Swapping side chains in a minibinder for holo-[acyl-carrier-protein] synthase

A tryptophan marks the binding site on this target, holo-[acyl-carrier-protein] synthase from the Terrabacteria group. Around it lie nonpolar side chains, a loop and several arginines. The binder is a helical protein of 63 residues.

Target sequence: MKASPFRVGIDLVAVQQVRESLERYGQRYLQRIFTDDEQSYCLSLATAQAQIASLSARFAAKEATMKVLRIERGIDWRQIEVRRWPEGYCDLVLSGEAALLAQERGICTLSLSLSHEAEYATAIVIADFF

Starting binder: MLNLSIETIVAGLRFLIDVILQAEDNGYTLDEEVEKVARRFPGEDPSDVRAVARDYIEFAKRQ

Computed backbone of the complex, before any changes:
């Protein structure tokens, strides 16, 4: 019996790496990686530690998604967006070339889970297929 | 055809963010940016790494 294939991507990001990049490059770093909506949410959090952890988790989600997409060339990081719903859930929203690539790969659904603890943020992305 | 793993490609794109931003600060040329990436991944085929780096840097600069 053929099971529906799933593809899994996982990524682990050192929060300190994101902190150092943000300290060094500031808004230019944010603008290359994060959408306006992602920045608005993450930077609204109460502490710098929470802000950087939330950004790091989204960075990990974008990288995990790139693995699931099996990218072969450069991609606009902002076309892989982590969207937070009012209920607190996070989903992936793809746009532009990232969305076209997912369609080409036959991806039906992308599922996302985020976590961060202490020095690391992580994301798991699961694709299923038509 | 590239012989790079997806893990290497993604790690390279992560590193490329730093390279591009440094190049903006310091005026590095495209070739200098590409060589920084190639040195970062010495276990990979240099031609494959340079091709991916050049493609991404050129793409990123048009954004």
């Amino acid at each position: 019996m053929k099971a529906s294939p799933f593809r899994v991507g996982i990524d682990l990001v050192a929060v300190q790496q994101v902190r150092e990049s943000l300290e060094r490059y500031g808004q230019r770093y944010l603008q290359r990686i994060f959408t306006d909506d992602e920045q608005s949410y993450c930077l609204s959090l109460a502490t710098a530690q929470a802000q950087i952890a939330s950004l790091s988790a989204r960075f990990a989600a974008k990288e995990a998604t790139m693995k699931v997409l099996r990218i072969e060339r450069g991609i606009d990081w902002r076309q892989i967006e982590v969207r937070r719903w009012p209920e607190g859930y996070c989903d992936l929203v793809l746009s532009g070339e990232a969305a076209l690539l997912a369609q080409e790969r036959g991806i039906c659904t992308l599922s996302l889970s985020l976590s961060h603890e202490a020095e690391y943020a992580t994301a798991i992305v699961i694709a299923d297929f038509f | 055809m590239l012989n790079l793993s997806i893990e290497t490609i993604v790690a390279g794109l992560r590193f490329l963010i730093d390279v591009i931003l440094q190049a903006e600060d310091n005026g590095y040329t495209l070739d200098e940016e590409v060589e920084k990436v190639a040195r970062r991944f010495p276990g990979e085929d240099p031609s494959d790494v340079r091709a991916v780096a050049r493609d991404y840097i050129e793409f990123a600069k048009r954004q």

Nothing here is measured: every structure and every effect on binding is a computer prediction. Each trial changes the binder and is compared with the parent, the best design so far.

Problem: Does swapping Glu24 to Met raise, lower or preserve predicted binding?

Solution: It lowers it. On the binder's first helix, Glu24 forms salt bridges with target Arg28 and Arg32, whereas Met only grazes Arg32. A neutral side chain probably cannot replace that charge pairing, and Glu24 stays.

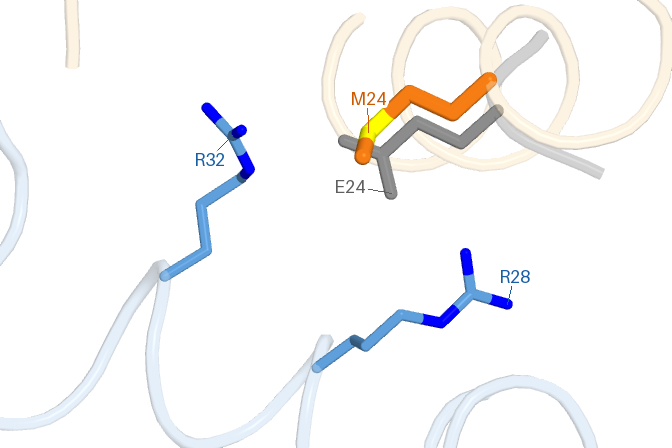
Glu24 to Met beside target Arg28 and Arg32, with the old side chain gray, the new one orange and target residues blue. The close-ups each come from a single predicted structure, whose polar contacts are dashed; the discussion ignores those that don't recur across predictions.

Problem: Do Leu13 to Lys and Arg14 to Glu together make a better or a worse binder?

Solution: A far worse one, by prediction. In the parent's first helix, Leu13 brushes a largely nonpolar target patch that includes Met66, Ile71 and Trp77. Arg14 pairs with target Asp11 and Glu63, hydrogen-bonds to Gln17 and rests on Phe59. The variant cannot be placed reliably. Lys may bring charge into a greasy spot, and Glu may repel the target's acids, but the effects cannot be separated. Neither swap is kept.

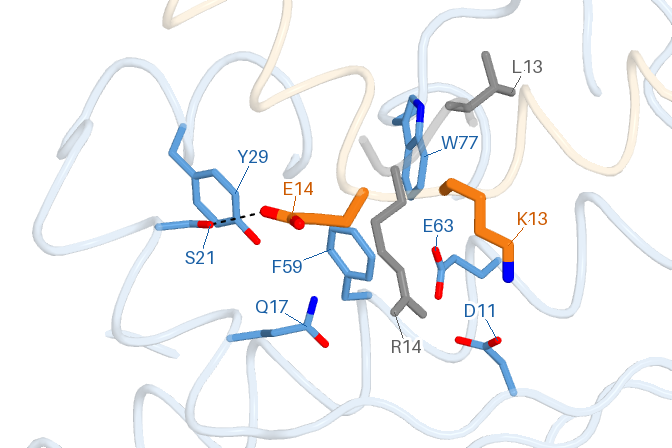
Leu13 to Lys and Arg14 to Glu, with target residues including Asp11, Phe59, Glu63 and Trp77.

Problem: Should Val10 to Asp go into the next design?

Solution: No; it is predicted to undermine binding severely. Val10, in the first helix, lies against target Glu63 and Lys67, and with Asp no dependable arrangement emerges. A polar group is probably costly to bury here, especially an acid beside Glu63.

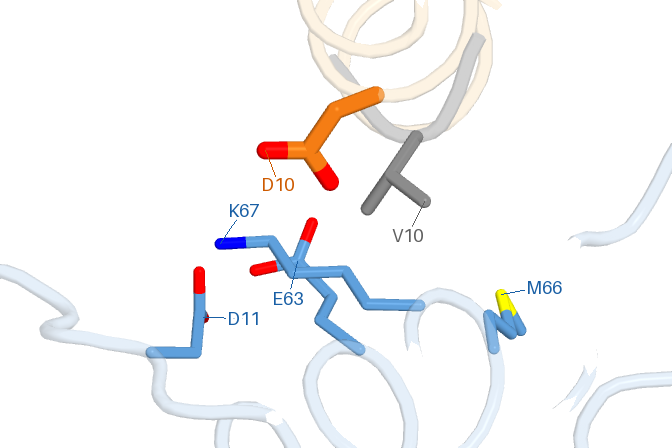
Val10 to Asp near target Glu63, Met66 and Lys67.

Problem: If Leu13 to Ile were the only change, would binding remain the same?

Solution: No, it is predicted to decrease, so Leu13 stays. Ile exchanges Leu's light contacts for firmer packing against target Trp77, and binder Arg14 settles against target Glu63. However, binder Ile9 loses target Ile71, and binder Ile17 loses target Phe59. In this parent, the new shape may unsettle its neighbors.

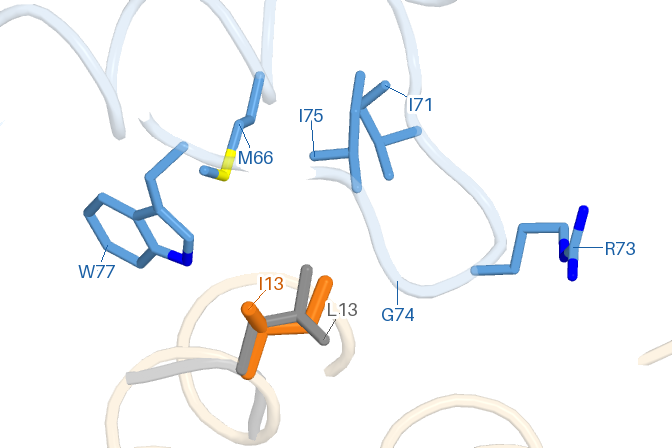
Leu13 to Ile among target Met66, Ile71, Gly74, Ile75 and Trp77.

Problem: Does Arg14 to Ala raise, lower or preserve predicted binding?

Solution: It raises it. Arg's salt bridges to target Asp11 and Glu63 disappear, as does its hydrogen bond to Gln17, but Ala sits against target Phe59 and Trp77. Binder Val10 gains target Met66, while binder Ile17 loses target Phe59. A small side chain may let the helix nestle against the aromatic rings, outweighing the lost polar bonds. The Ala14 design becomes the parent.

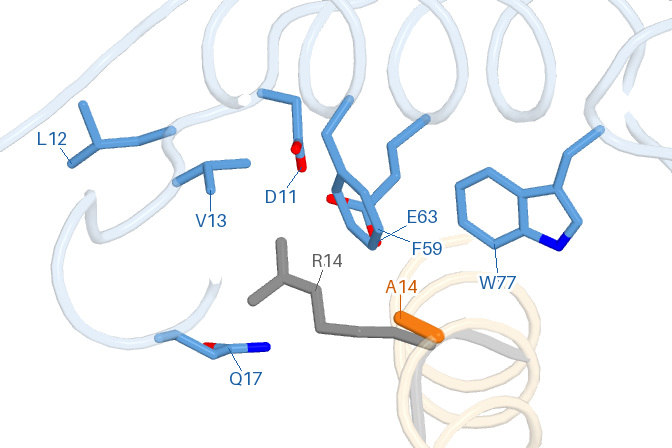
Arg14 to Ala with target Asp11, Gln17, Phe59, Glu63 and Trp77.

Problem: Does Asp25 to Lys make this a better or a worse binder?

Solution: A much worse one, as modelled. Asp25, in the first helix, forms a salt bridge with target Arg28; Lys merely skims target Arg24. The swap removes an attraction and probably adds repulsion from these arginines. Asp25 stays.

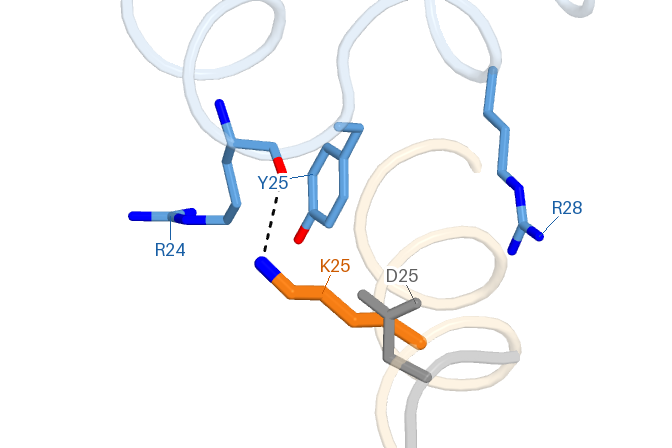
Asp25 to Lys near target Arg24, Tyr25 and Arg28.

Problem: With Ala14 in place, should Val10 to Asp be adopted?

Solution: No; the expected loss of binding is again large. Val10 now rests on target Glu63 and Met66, and the Asp variant finds no convincing position. Removing Arg14 does not appear to make this spot hospitable to an acid.

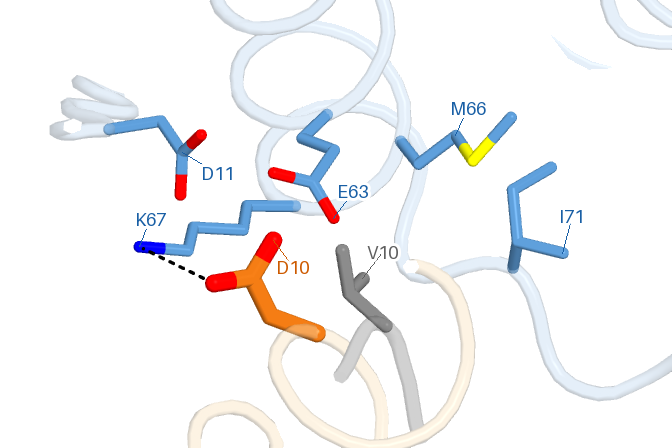
Val10 to Asp in the Ala14 parent, near target Glu63, Met66 and Lys67.

Problem: If Ala14 to Thr were the only difference from the parent, would binding hold steady?

Solution: No, it is computed to fall. Thr keeps target Phe59 and adds a hydrogen bond to Glu63, while binder Ile17 regains target Phe59. Yet Ala's contact with target Trp77 is gone. The close fit of a methyl group seems worth more than the new bond, and Ala14 remains.

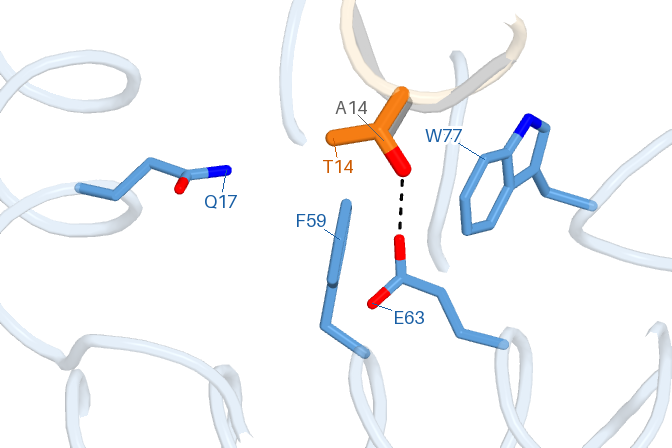
Ala14 to Thr with target Gln17, Phe59, Glu63 and Trp77.

Problem: What does Ala14 to Ile do to predicted binding?

Solution: It lowers it, and the swap is dropped. Ile meets target Gln17 and Phe59 but misses Trp77. Binder Leu13 gains target Met66 and Trp77, and binder Ile9 shifts from target Ile71 to Glu72. Binder Val10 and Gln22 lose target Met66 and Tyr25, respectively. Such scattered changes suggest that the extra bulk displaces the helix.

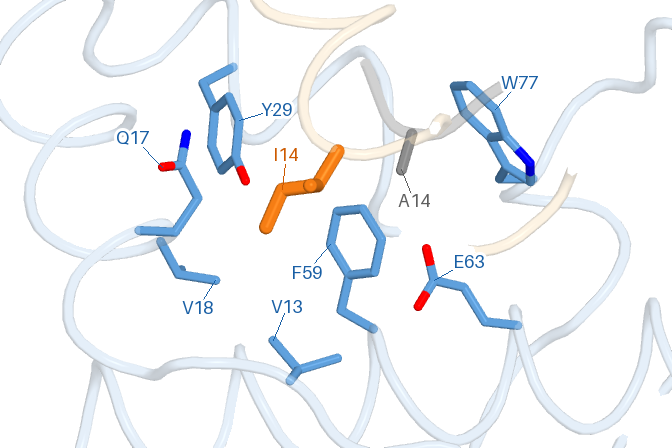
Ala14 to Ile with target residues including Gln17, Phe59 and Trp77.

Problem: In the Ala14 parent, does Leu13 to Ile give a better or a worse binder?

Solution: Neither; predicted binding stays comparable, and Leu13 is retained. Leu lies against target Gly74, whereas Ile leans on Ile71 and Trp77, apparently an even trade. The same swap is unfavorable alongside Arg14, so its effect seems to depend on its neighbor.

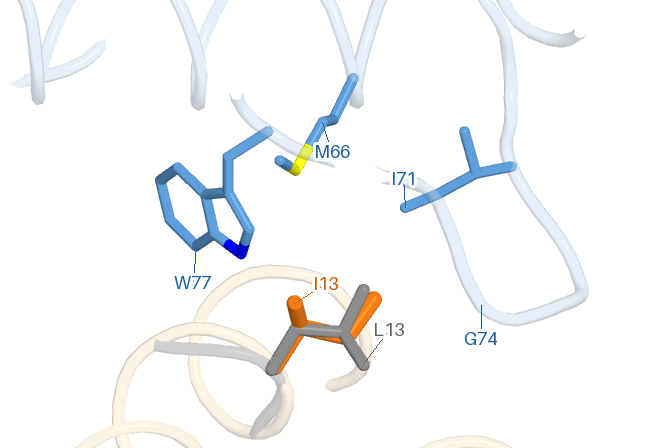
Leu13 to Ile near target Met66, Ile71, Gly74 and Trp77.

Problem: Should Asp25 to Asn be carried forward?

Solution: No; it is predicted to weaken binding. Asn is similar in size and still reaches target Arg28, but a hydrogen bond replaces the salt bridge. With neutral Asn worse and positive Lys far worse, the negative charge itself appears to matter.

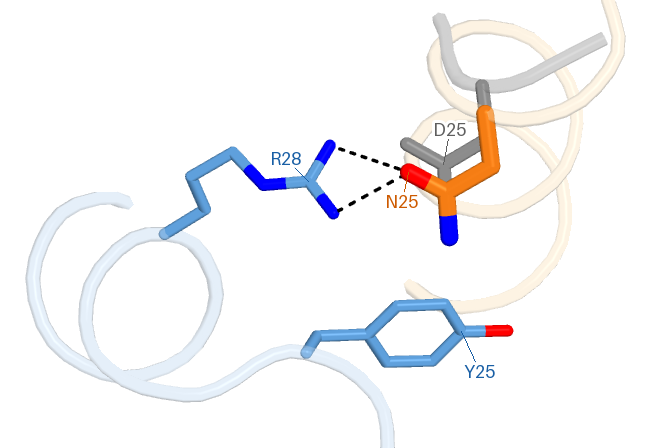
Asp25 to Asn beside target Tyr25 and Arg28.

Problem: If only Ala60 to Arg were changed, would binding be unaffected?

Solution: No, it is expected to drop. Ala60, on the binder's third helix, has only glancing contact with target Arg32. Arg brings another positive charge close to that residue, and repulsion is the likely cost. Ala60 stays.

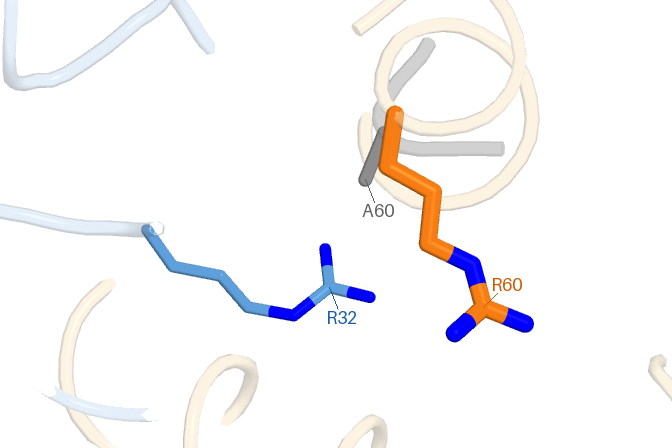
Ala60 to Arg beside target Arg32.

Problem: Do Val10 to Asn and Gln22 to Tyr together raise, lower or preserve predicted binding?

Solution: They lower it sharply, and both are discarded. In the parent's first helix, Val10 contacts target Glu63 and Met66, and Gln22 contacts target Tyr25. The variant has no trustworthy placement. Trouble with polar Asn would fit the Asp results at position 10, but bulky Tyr could also contribute.

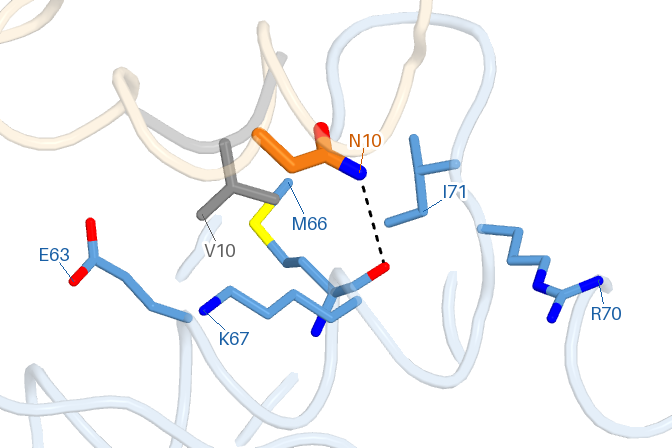
Val10 to Asn, one of the paired swaps, near target Glu63, Met66 and Lys67.

Problem: Do Asp18 to Glu and Ala38 to Leu together make a better or a worse binder?

Solution: A better one, by prediction. Asp18, in the first helix, pairs with target Arg24 and both hydrogen-bonds to and rests on Tyr25. The longer Glu hydrogen-bonds to target Ser21 instead, and binder Gln22 loses target Tyr25. Position 38, in the second helix, has no lasting target contact before or after. The contacts do not explain the gain. Glu and Leu both favor helices, which may help, but neither can be credited alone. Both enter the parent.

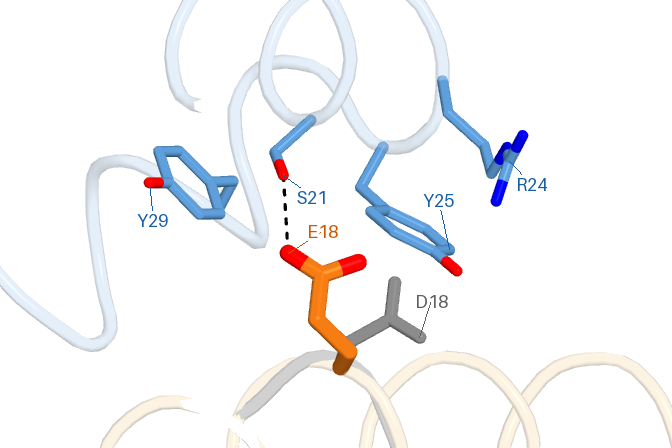
Asp18 to Glu, one of the paired swaps, with target Ser21, Arg24, Tyr25 and Tyr29.

Problem: Should the binder's Phe59 to Met go into the next design?

Solution: Yes; it is predicted to strengthen binding. On the third helix, Phe lies against Ile75 and Asp76 of the target loop. Met keeps only Ile75, while binder Gln63 gains a hydrogen bond to target Asp76. The slimmer, flexible side chain may make room for that bond. Met59 joins the parent.

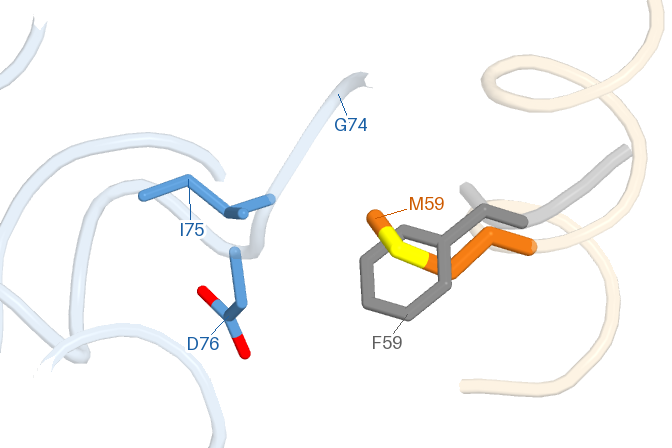
Binder Phe59 to Met beside target Gly74, Ile75 and Asp76.

Problem: If Val37 to Ala were the only change, would binding remain the same?

Solution: No, it is predicted to fall steeply. Neither side chain, on the second helix, makes steady contact with the target. Even so, binder Asp55 loses its salt bridge to target Arg73, and binder Tyr56 and Gln63 lose hydrogen bonds to target Trp77 and Asp76, respectively. Val37 probably supports the fold that positions the third helix, and it stays.

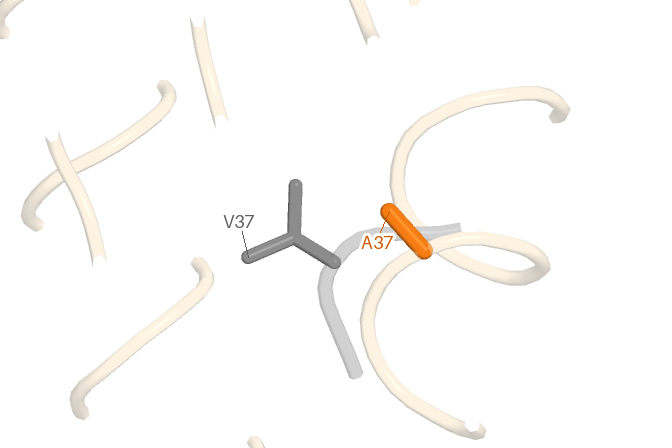
Val37 to Ala, with the old binder laid onto the new pose and no target residue close enough to draw.

Problem: Does Ala14 to Met raise, lower or preserve predicted binding?

Solution: It lowers it greatly, so Ala14 stays. Like Ile, Met contacts target Gln17 and Phe59 but not Trp77. Binder Glu18 and Asp55 gain packing against target Tyr25 and Arg73, respectively, but binder Gln63 loses its hydrogen bond to target Asp76. Even a flexible side chain seems too large to sit as Ala does.

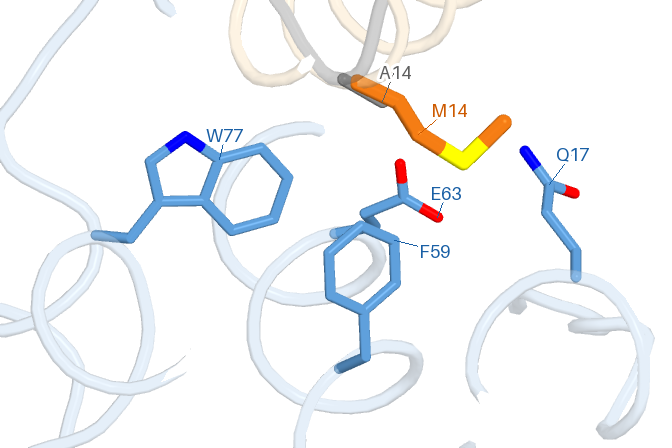
Ala14 to Met with target Gln17, Phe59, Glu63 and Trp77.

The best design overall carries Arg14 to Ala, Asp18 to Glu, Ala38 to Leu and Phe59 to Met. It is predicted to bind far better than the starting binder, with a confidently modelled interface.

Final binder: MLNLSIETIVAGLAFLIEVILQAEDNGYTLDEEVEKVLRRFPGEDPSDVRAVARDYIEMAKRQ

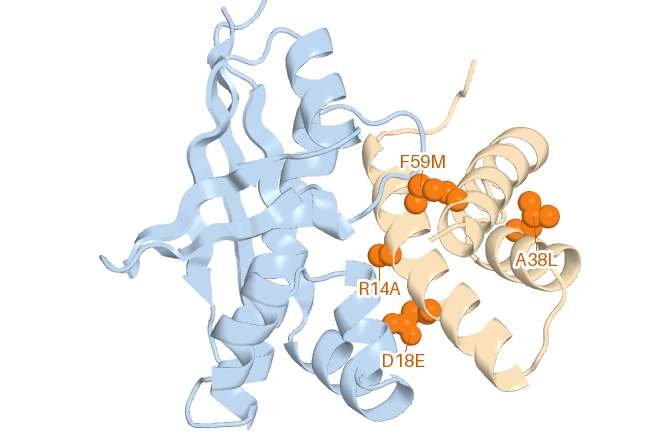
The final complex, with the target pale blue, the binder pale orange and the side chains that differ from the start as orange spheres.

For this target, the predictions favor a first helix with a nonpolar face, made of Ile6, Ile9, Val10, Leu13, Ala14, Ile17 and Leu21. Position 14 does best with tiny Ala against target Phe59 and Trp77, ahead of Arg, Thr, Ile and Met. Position 10 favors Val and rejects Asp, while position 13 accepts Leu or, beside Ala14, Ile.

Farther along, the predictions favor acids at binder positions 24 and 25, facing target Arg28 and Arg32. Neutral replacements there are best avoided, as is positive charge at 25 or 60. Binder Glu18 and Leu38 are supported only as a pair.

At the target's loop and neighboring Trp77, the favored design uses Met59 for packing and Asp55, Tyr56 and Gln63 for polar bonds. Binder Val37 should not be trimmed to Ala, since it appears to hold those contacts in place from a distance.